Student: The target is an NTF2 fold immunity protein domain-containing protein from unclassified Cyanobacteriota, with this sequence: MDNQKEIEKLFESRSEKIYEGFQEALNKYNLLDMRIIEFETATSPTKTKILDDLNEVLRENDIQGLYILQFTLIKGRGEECRWKIRLKNGRWIIKCE

The starting design is a 92-residue minibinder: RRRRRRGEEWLDIRVDNFKDPKTGRYIAKARAELRLPNGEVIEMDYEEVVDDNDVDEGLEVALKLMARLKERVGRLPDDIEITVRRRETEPQ

Predicted complex (target, then binder):
């Protein structure tokens, strides 16, 4: 999973499904009026209930080898989301634009 | 630094989970900045001792801080950001 260009295509082509998957996961935690606008990943898994659910969304969309470490929520729904990838300090930061 | 445009009122919450070096216990600390329409910024902290360095517990602390703010000011703005992070040191 070291092909950045292929991963960028997956995020782009599955953008709506990833967004909707995140919303389903957030619903389990009573966060329906929030949405993830940004998250940062690593190549090693972390163990927490909400992160497991969010990482499962990535797996369900054929994105392997990336594990969400932290994320930022904002209030609001229904905005279009196009996931953009940036590299910063050896980590991938994925932002919804 | 921030790319997103924001209006006159907003709420930012940042949560860090870390190990207290003095006691060895894990702490989830939320810190809020609330900008009111008149330009005033209210800052509030809230923390709890937690069982481990888990993002889920940090998120709960952030939600408790939001409730405390809402009690103090009556209502929260629509523009809310919450960032949940593990601290820089790894847990045991």
């Amino acid at each position: 999973m070291d092909n950045q260009k292929e991963i960028e295509k997956l995020f782009e082509s599955r953008s709506e499904k990833i967004y909707e998957g995140f919303q389903e996961a957030l619903n389990k935690y009573n966060l329906l009026d929030m949405r993830i606008i940004e998250f940062e990943t690593a190549t090693s898994p972390t163990k927490t209930k909400i992160l497991d659910d969010l990482n499962e969304v990535l797996r369900e969309n054929d994105i392997q080898g990336l594990y969400i470490l932290q994320f930022t929520l904002i209030k609001g729904r229904g905005e279009e989301c196009r996931w953009k990838i940036r590299l910063k300090n050896g980590r991938w930061i994925i932002k919804c634009e | 630094r921030r790319r997103r445009r924001r209006g006159e009122e907003w709420l930012d919450i940042r949560v860090d989970n870390f190990k207290d070096p003095k006691t060895g216990r894990y702490i989830a600390k939320a810190r809020a900045e609330l900008r009111l329409p008149n330009g005033e910024v209210i800052e509030m902290d809230y923390e709890e001792v937690v069982d481990d360095n888990d993002v889920d517990e940090g998120l709960e602390v952030a939600l408790k801080l939001m409730a405390r703010l809402k009690e103090r000011v009556g209502r929260l703005p629509d523009d809310i950001e919450i960032t949940v992070r593990r601290r820089e040191t790894e847990p045991q």

How does it sit on the target?

Tutor: Its fourth strand pairs with a target strand, through backbone hydrogen bonds from binder I80, I82 and V84 to target K75, L73 and F71. On the binder's first helix, V55 rests against target T48 and L51, and D56 against K49 and I50. All structures and binding outcomes here are predictions, with no measurements behind them.

Student: Each round starts from the best design so far, the parent sequence. What do L59Q and I80T do?

Tutor: Predicted binding is weaker. Helix residue L59 grazed target L31, I50 and L73, while loop residue I80 lay against target K75. Both become polar, which may suit those nonpolar contacts less well, but the variant cannot be placed reliably.

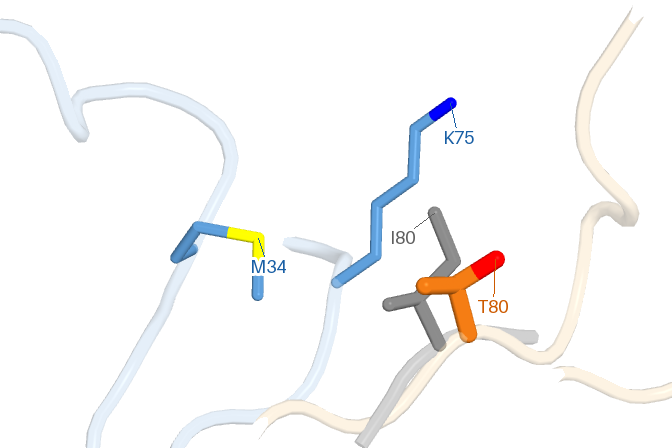
I80T overlaid on the parent's pose near target M34 and K75, with the old side chain gray, the new one orange and target residues blue. In every panel, a dashed line is a polar contact in that particular model; only those that persist from model to model count as bonds in the text.

Student: What about I80Y with R86Y?

Tutor: A large predicted gain makes this the parent sequence. On the strand, R86 only brushed target T46, K47 and L69. Y86 packs against target T48 and L51 and forms a backbone hydrogen bond with L69, extending the strand pairing. A neutral ring plausibly suits that patch better than a flexible cation. Y80 loses its backbone bond to target K75 but touches both K75 and M34. The pose also shifts, and binder D54 gains a salt bridge with target K49, so this round alone cannot assign credit.

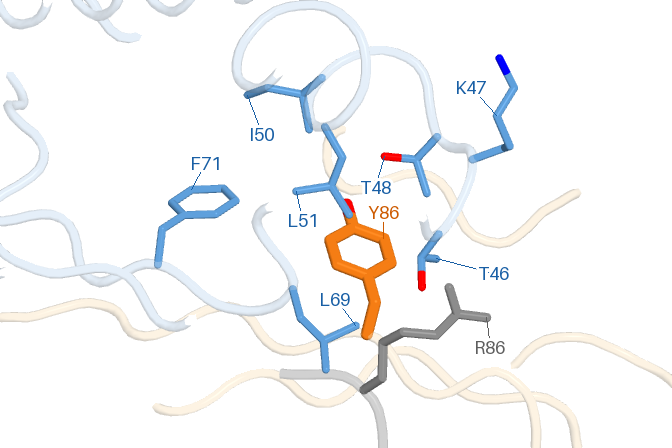
R86Y beside target T48, L51 and L69.

Student: And Y86R by itself?

Tutor: Predicted binding is much weaker. With the ring that covered target T48 and L51 gone, the binder has no dependable placement, even with Y80 retained. That isolates Y86 as important to this parent.

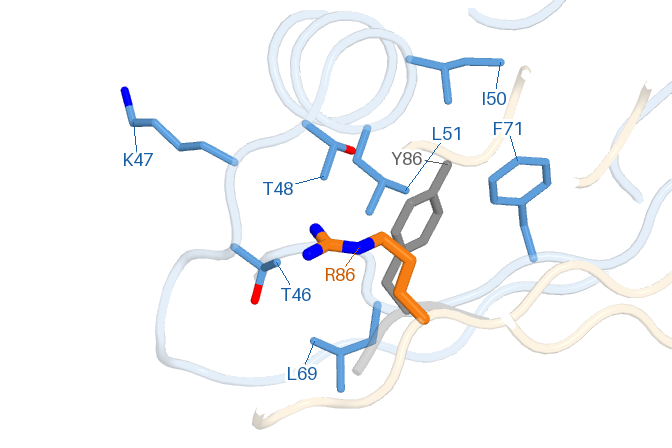
Y86R beside target T48, L51 and L69.

Student: How do E81N and I82L fare?

Tutor: They give a predicted loss. Strand residue E81 lay against target T72 and I74, whereas the shorter N81 hardly reaches L73 and I74. L82 keeps the backbone bond to target L73 and adds packing there, while binder L59 loses target L31. The reduced reach at 81 may matter, but it is not tested alone.

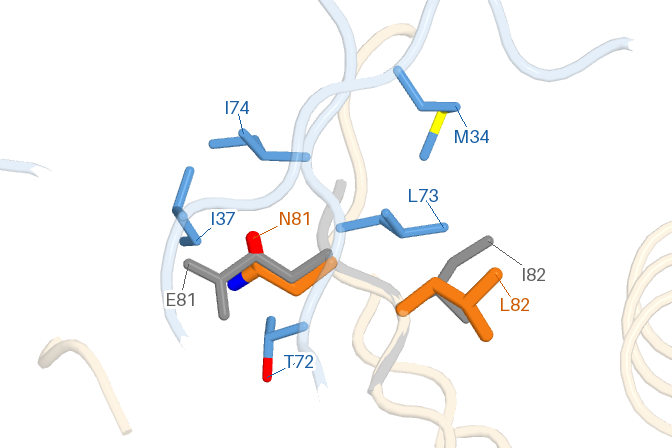
E81N and I82L near target T72, L73 and I74.

Student: What happens with D56E and Y80M?

Tutor: Predicted binding weakens. On the helix, E56 keeps contact with target Y29 and adds K49. M80 holds target K75 but gives up M34, which binder I82 picks up, and binder Y86 loses target L51. The new contacts apparently fail to make up for the lost aromatic packing.

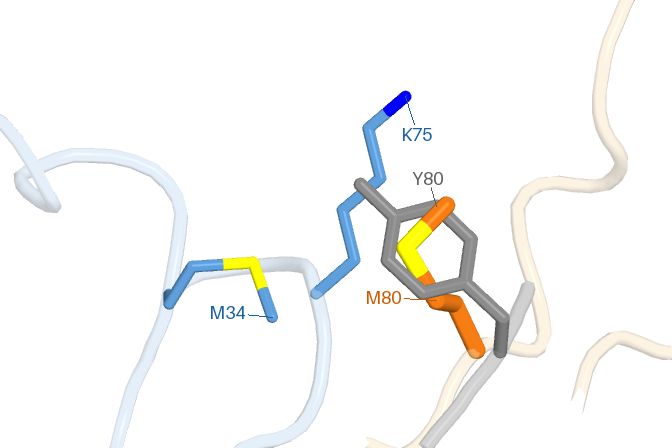
Y80M near target M34 and K75.

Student: What does V84F do?

Tutor: It brings a predicted gain and joins the parent sequence. V84 already had a backbone bond and packing with target F71. F84 keeps both and also reaches target L73, so the larger ring probably covers this hydrophobic surface more fully. Along the strand, binder I82, T83 and Y86 gain packing against target L73, T72 and I50, respectively.

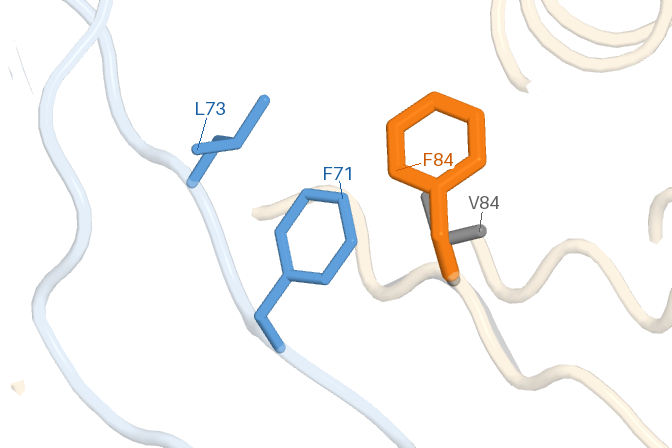
V84F beside target F71 and L73.

Student: And R1K with F84I?

Tutor: The result is a predicted loss. Neither residue at binder position 1 has a lasting target contact. I84 keeps the bond and packing with target F71, but both it and binder I82 lack the parent's packing on L73. Isoleucine seems too short to span the patch.

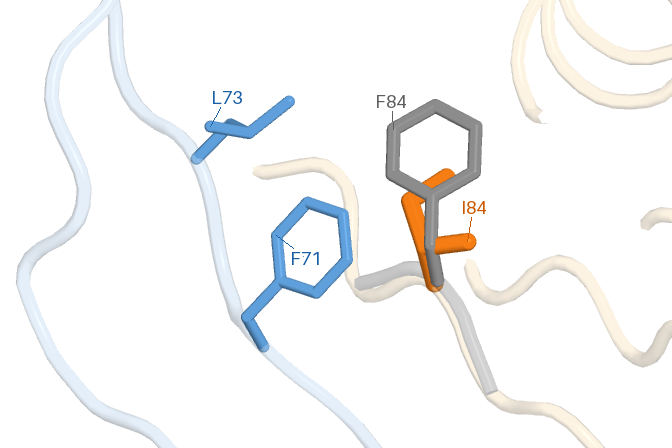
F84I beside target F71 and L73.

Student: What comes of R1S and Y80D?

Tutor: Binding is predicted to be weaker. Position 1 again makes no steady contact. Y80 lay against target M34, while D80 only skims I74. The pose moves and binder I82 loses its backbone bond to target L73, although binder D52 gains a salt bridge with K49. A short, charged side chain may unsettle this end of the strand pairing.

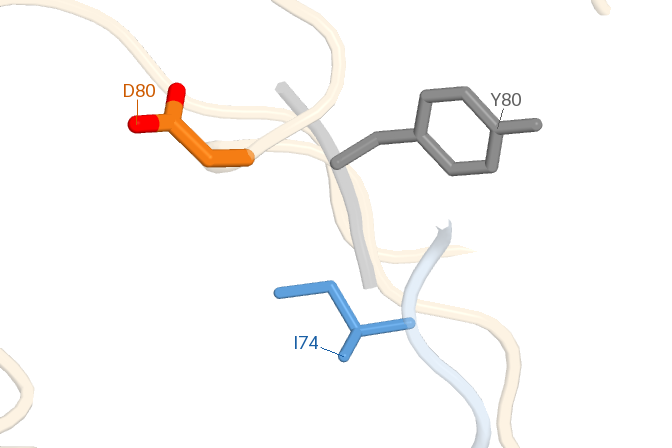
Y80D near target I74, with the old binder overlaid on the new pose.

Student: How about R2N and F84L?

Tutor: This pair gives a predicted loss. N2, in the binder's opening loop, removes a positive charge near target R86, which might be expected to help. But L84, while keeping its contacts with target F71, misses L73, and binder I82 loses packing there too. As with isoleucine, being hydrophobic appears insufficient without the ring's reach.

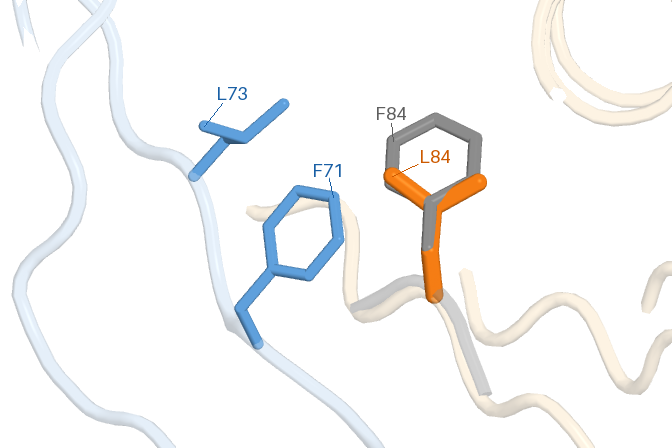
F84L beside target F71 and L73.

Student: What does T83W do?

Tutor: It causes a large predicted loss. T83, in the middle of the strand, both hydrogen-bonded to target T72 and packed against it. With W83 no reliable arrangement emerges. Losing the small hydroxyl side chain, adding a bulky ring, or both could be responsible.

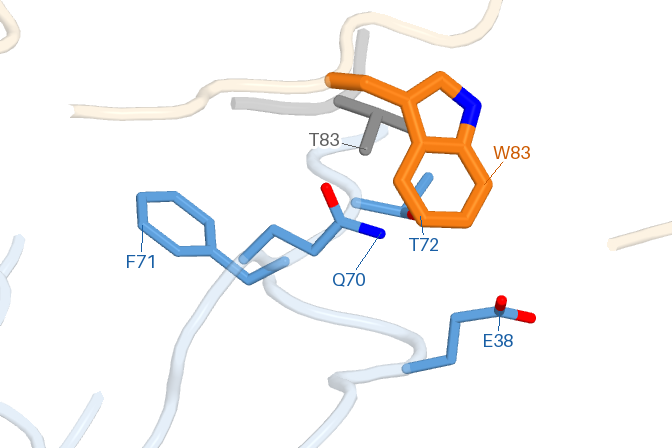
T83W near target E38, Q70 and T72.

Student: And D54F with F84H?

Tutor: Predicted binding is far weaker. Loop residue D54 touched target K49, and F84 covered target F71 and L73. The variant's position is too uncertain to read new contacts. A polar histidine probably suits that hydrophobic patch poorly, though D54F may share the blame.

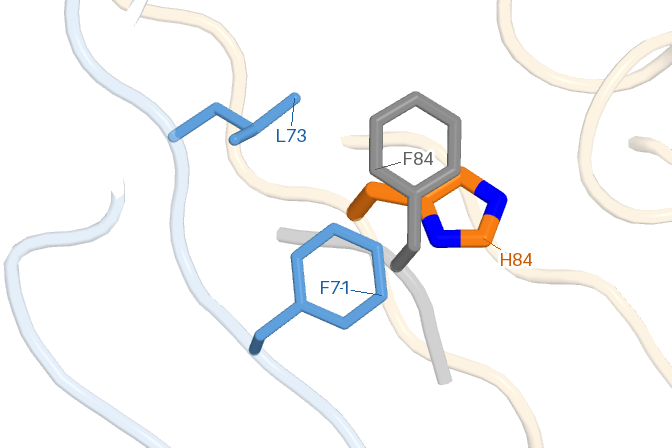
F84H beside target F71 and L73.

Student: What about Y86F?

Tutor: Predicted binding is essentially unchanged, and the parent sequence keeps Y86. F86 makes the same contacts with target T48, I50 and L51 and the same backbone bond to L69, while binder R85 adds a hydrogen bond to target Q70. This suggests that the ring matters and its hydroxyl is dispensable.

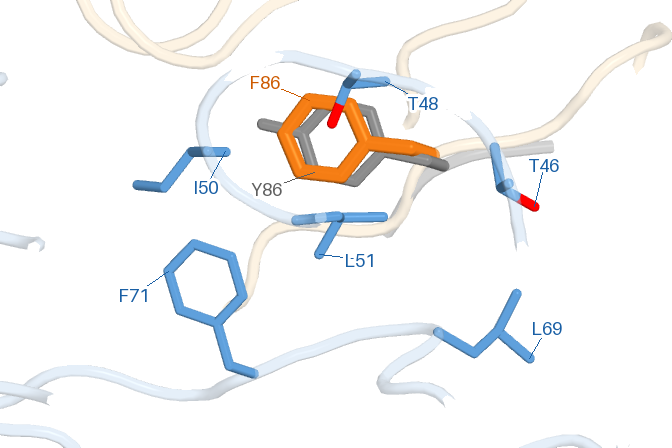
Y86F among target T48, I50, L51 and L69.

Student: How do Y80W and F84Y turn out?

Tutor: Together they produce a large predicted loss. W80 touches target K75 instead of M34. Y84 retains target F71 but loses L73, and binder V55, I82 and Y86 lose packing on target Y29, L73 and I50, respectively. An added hydroxyl may be hard to accommodate in the nonpolar site at 84, but its effect cannot be separated from that of W80.

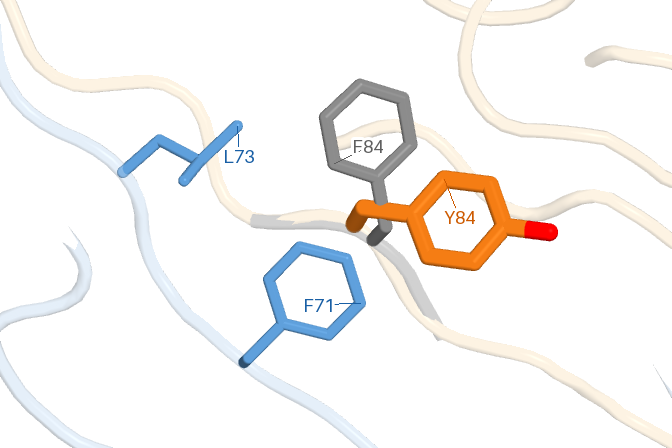
F84Y beside target F71 and L73.

Student: What happens with I82L and T83I?

Tutor: Predicted binding is weaker. L82 keeps its backbone bond to target L73 but loses the packing. I83 touches target Q70 and T72, yet has no hydroxyl for threonine's hydrogen bond to T72. Either loss could count, and both replacements at 83 are consistent with that bond being useful.

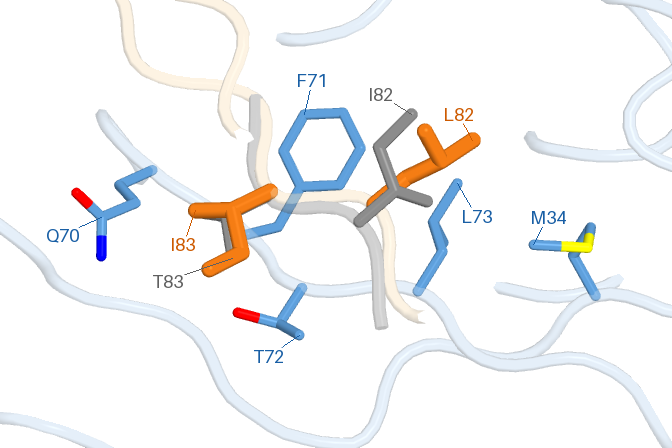
I82L and T83I near target Q70, T72 and L73.

Student: And R2Y with Y86L?

Tutor: A large predicted loss follows. Y2 removes the charge near target R86 and only grazes I37 and C96. L86 still touches target T48 and L51 and adds T46, but loses I50 and the backbone bond to L69. Binder N53, V55 and I82 also lose packing. An aromatic ring at 86 may seat the strand in a way leucine cannot, although R2Y could contribute.

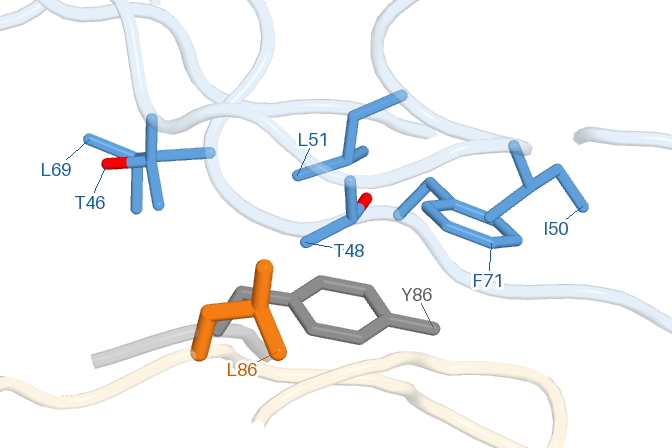
Y86L among target T46, T48, I50, L51 and L69.

Student: What do V55F and L59W do?

Tutor: Predicted binding is stronger, and both changes enter the parent sequence. V55 touched target Y29 and I50, and F55 keeps these while adding L31 and F71. One helical turn along, W59 packs against target L31, which L59 scarcely reached. Binder D78 and R85 also gain hydrogen bonds to target K75 and Q70, while binder D54 loses K49. The rings appear to extend the hydrophobic interface beside the strand, though neither is tested alone.

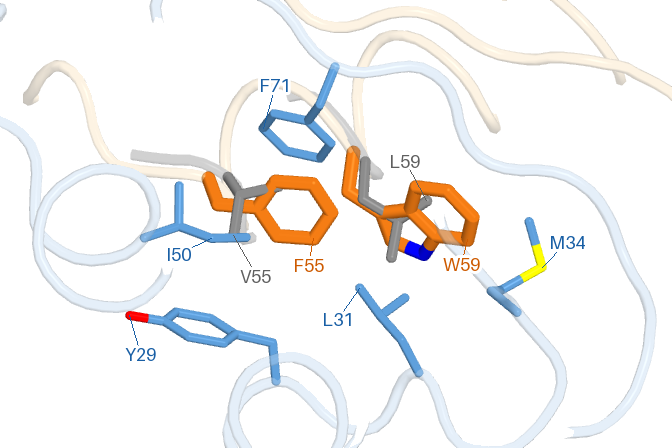
V55F and L59W near target Y29, L31, I50 and F71.

Student: Which design comes out best overall?

Tutor: That one, carrying V55F, L59W, I80Y, V84F and R86Y. Its predicted binding is far stronger than the starting design's, and its interface is modelled with confidence. Its sequence is: RRRRRRGEEWLDIRVDNFKDPKTGRYIAKARAELRLPNGEVIEMDYEEVVDDNDFDEGWEVALKLMARLKERVGRLPDDYEITFRYRETEPQ

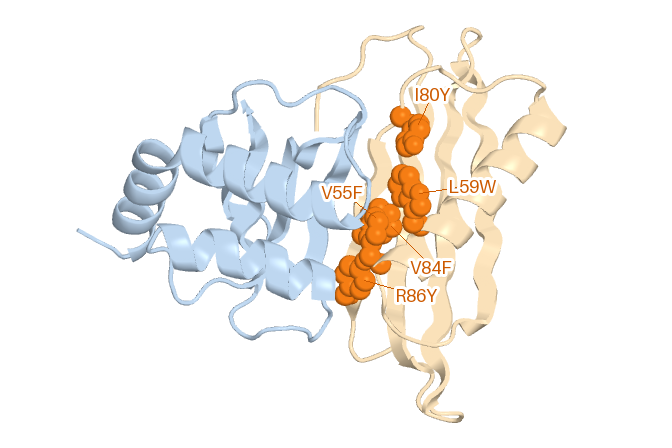
The whole final complex, with the target pale blue, the binder pale orange and side chains that differ from the start as orange spheres.

Student: So what does this target want from a binder?

Tutor: The predictions favor a paired strand, with backbone bonds from binder 82, 84 and 86 to target L73, F71 and L69, supported by aromatic packing. The clearest preferences are phenylalanine at 84 to span target F71 and L73, tyrosine or phenylalanine at 86 against target T48, I50 and L51, and threonine at 83 to hydrogen-bond with target T72.

From paired changes, they also favor large aromatics at helix positions 55 and 59, facing the surface around target L31, and keeping binder E81 and I82. Y80 is less certain, since it is never changed alone and is not among the final design's contacts.

They argue against arginine at 86, tryptophan at 83 and a side chain as small as valine at 84. With the caution that other changes came along, they also disfavor leucine at 86 and isoleucine, leucine or a polar ring at 84.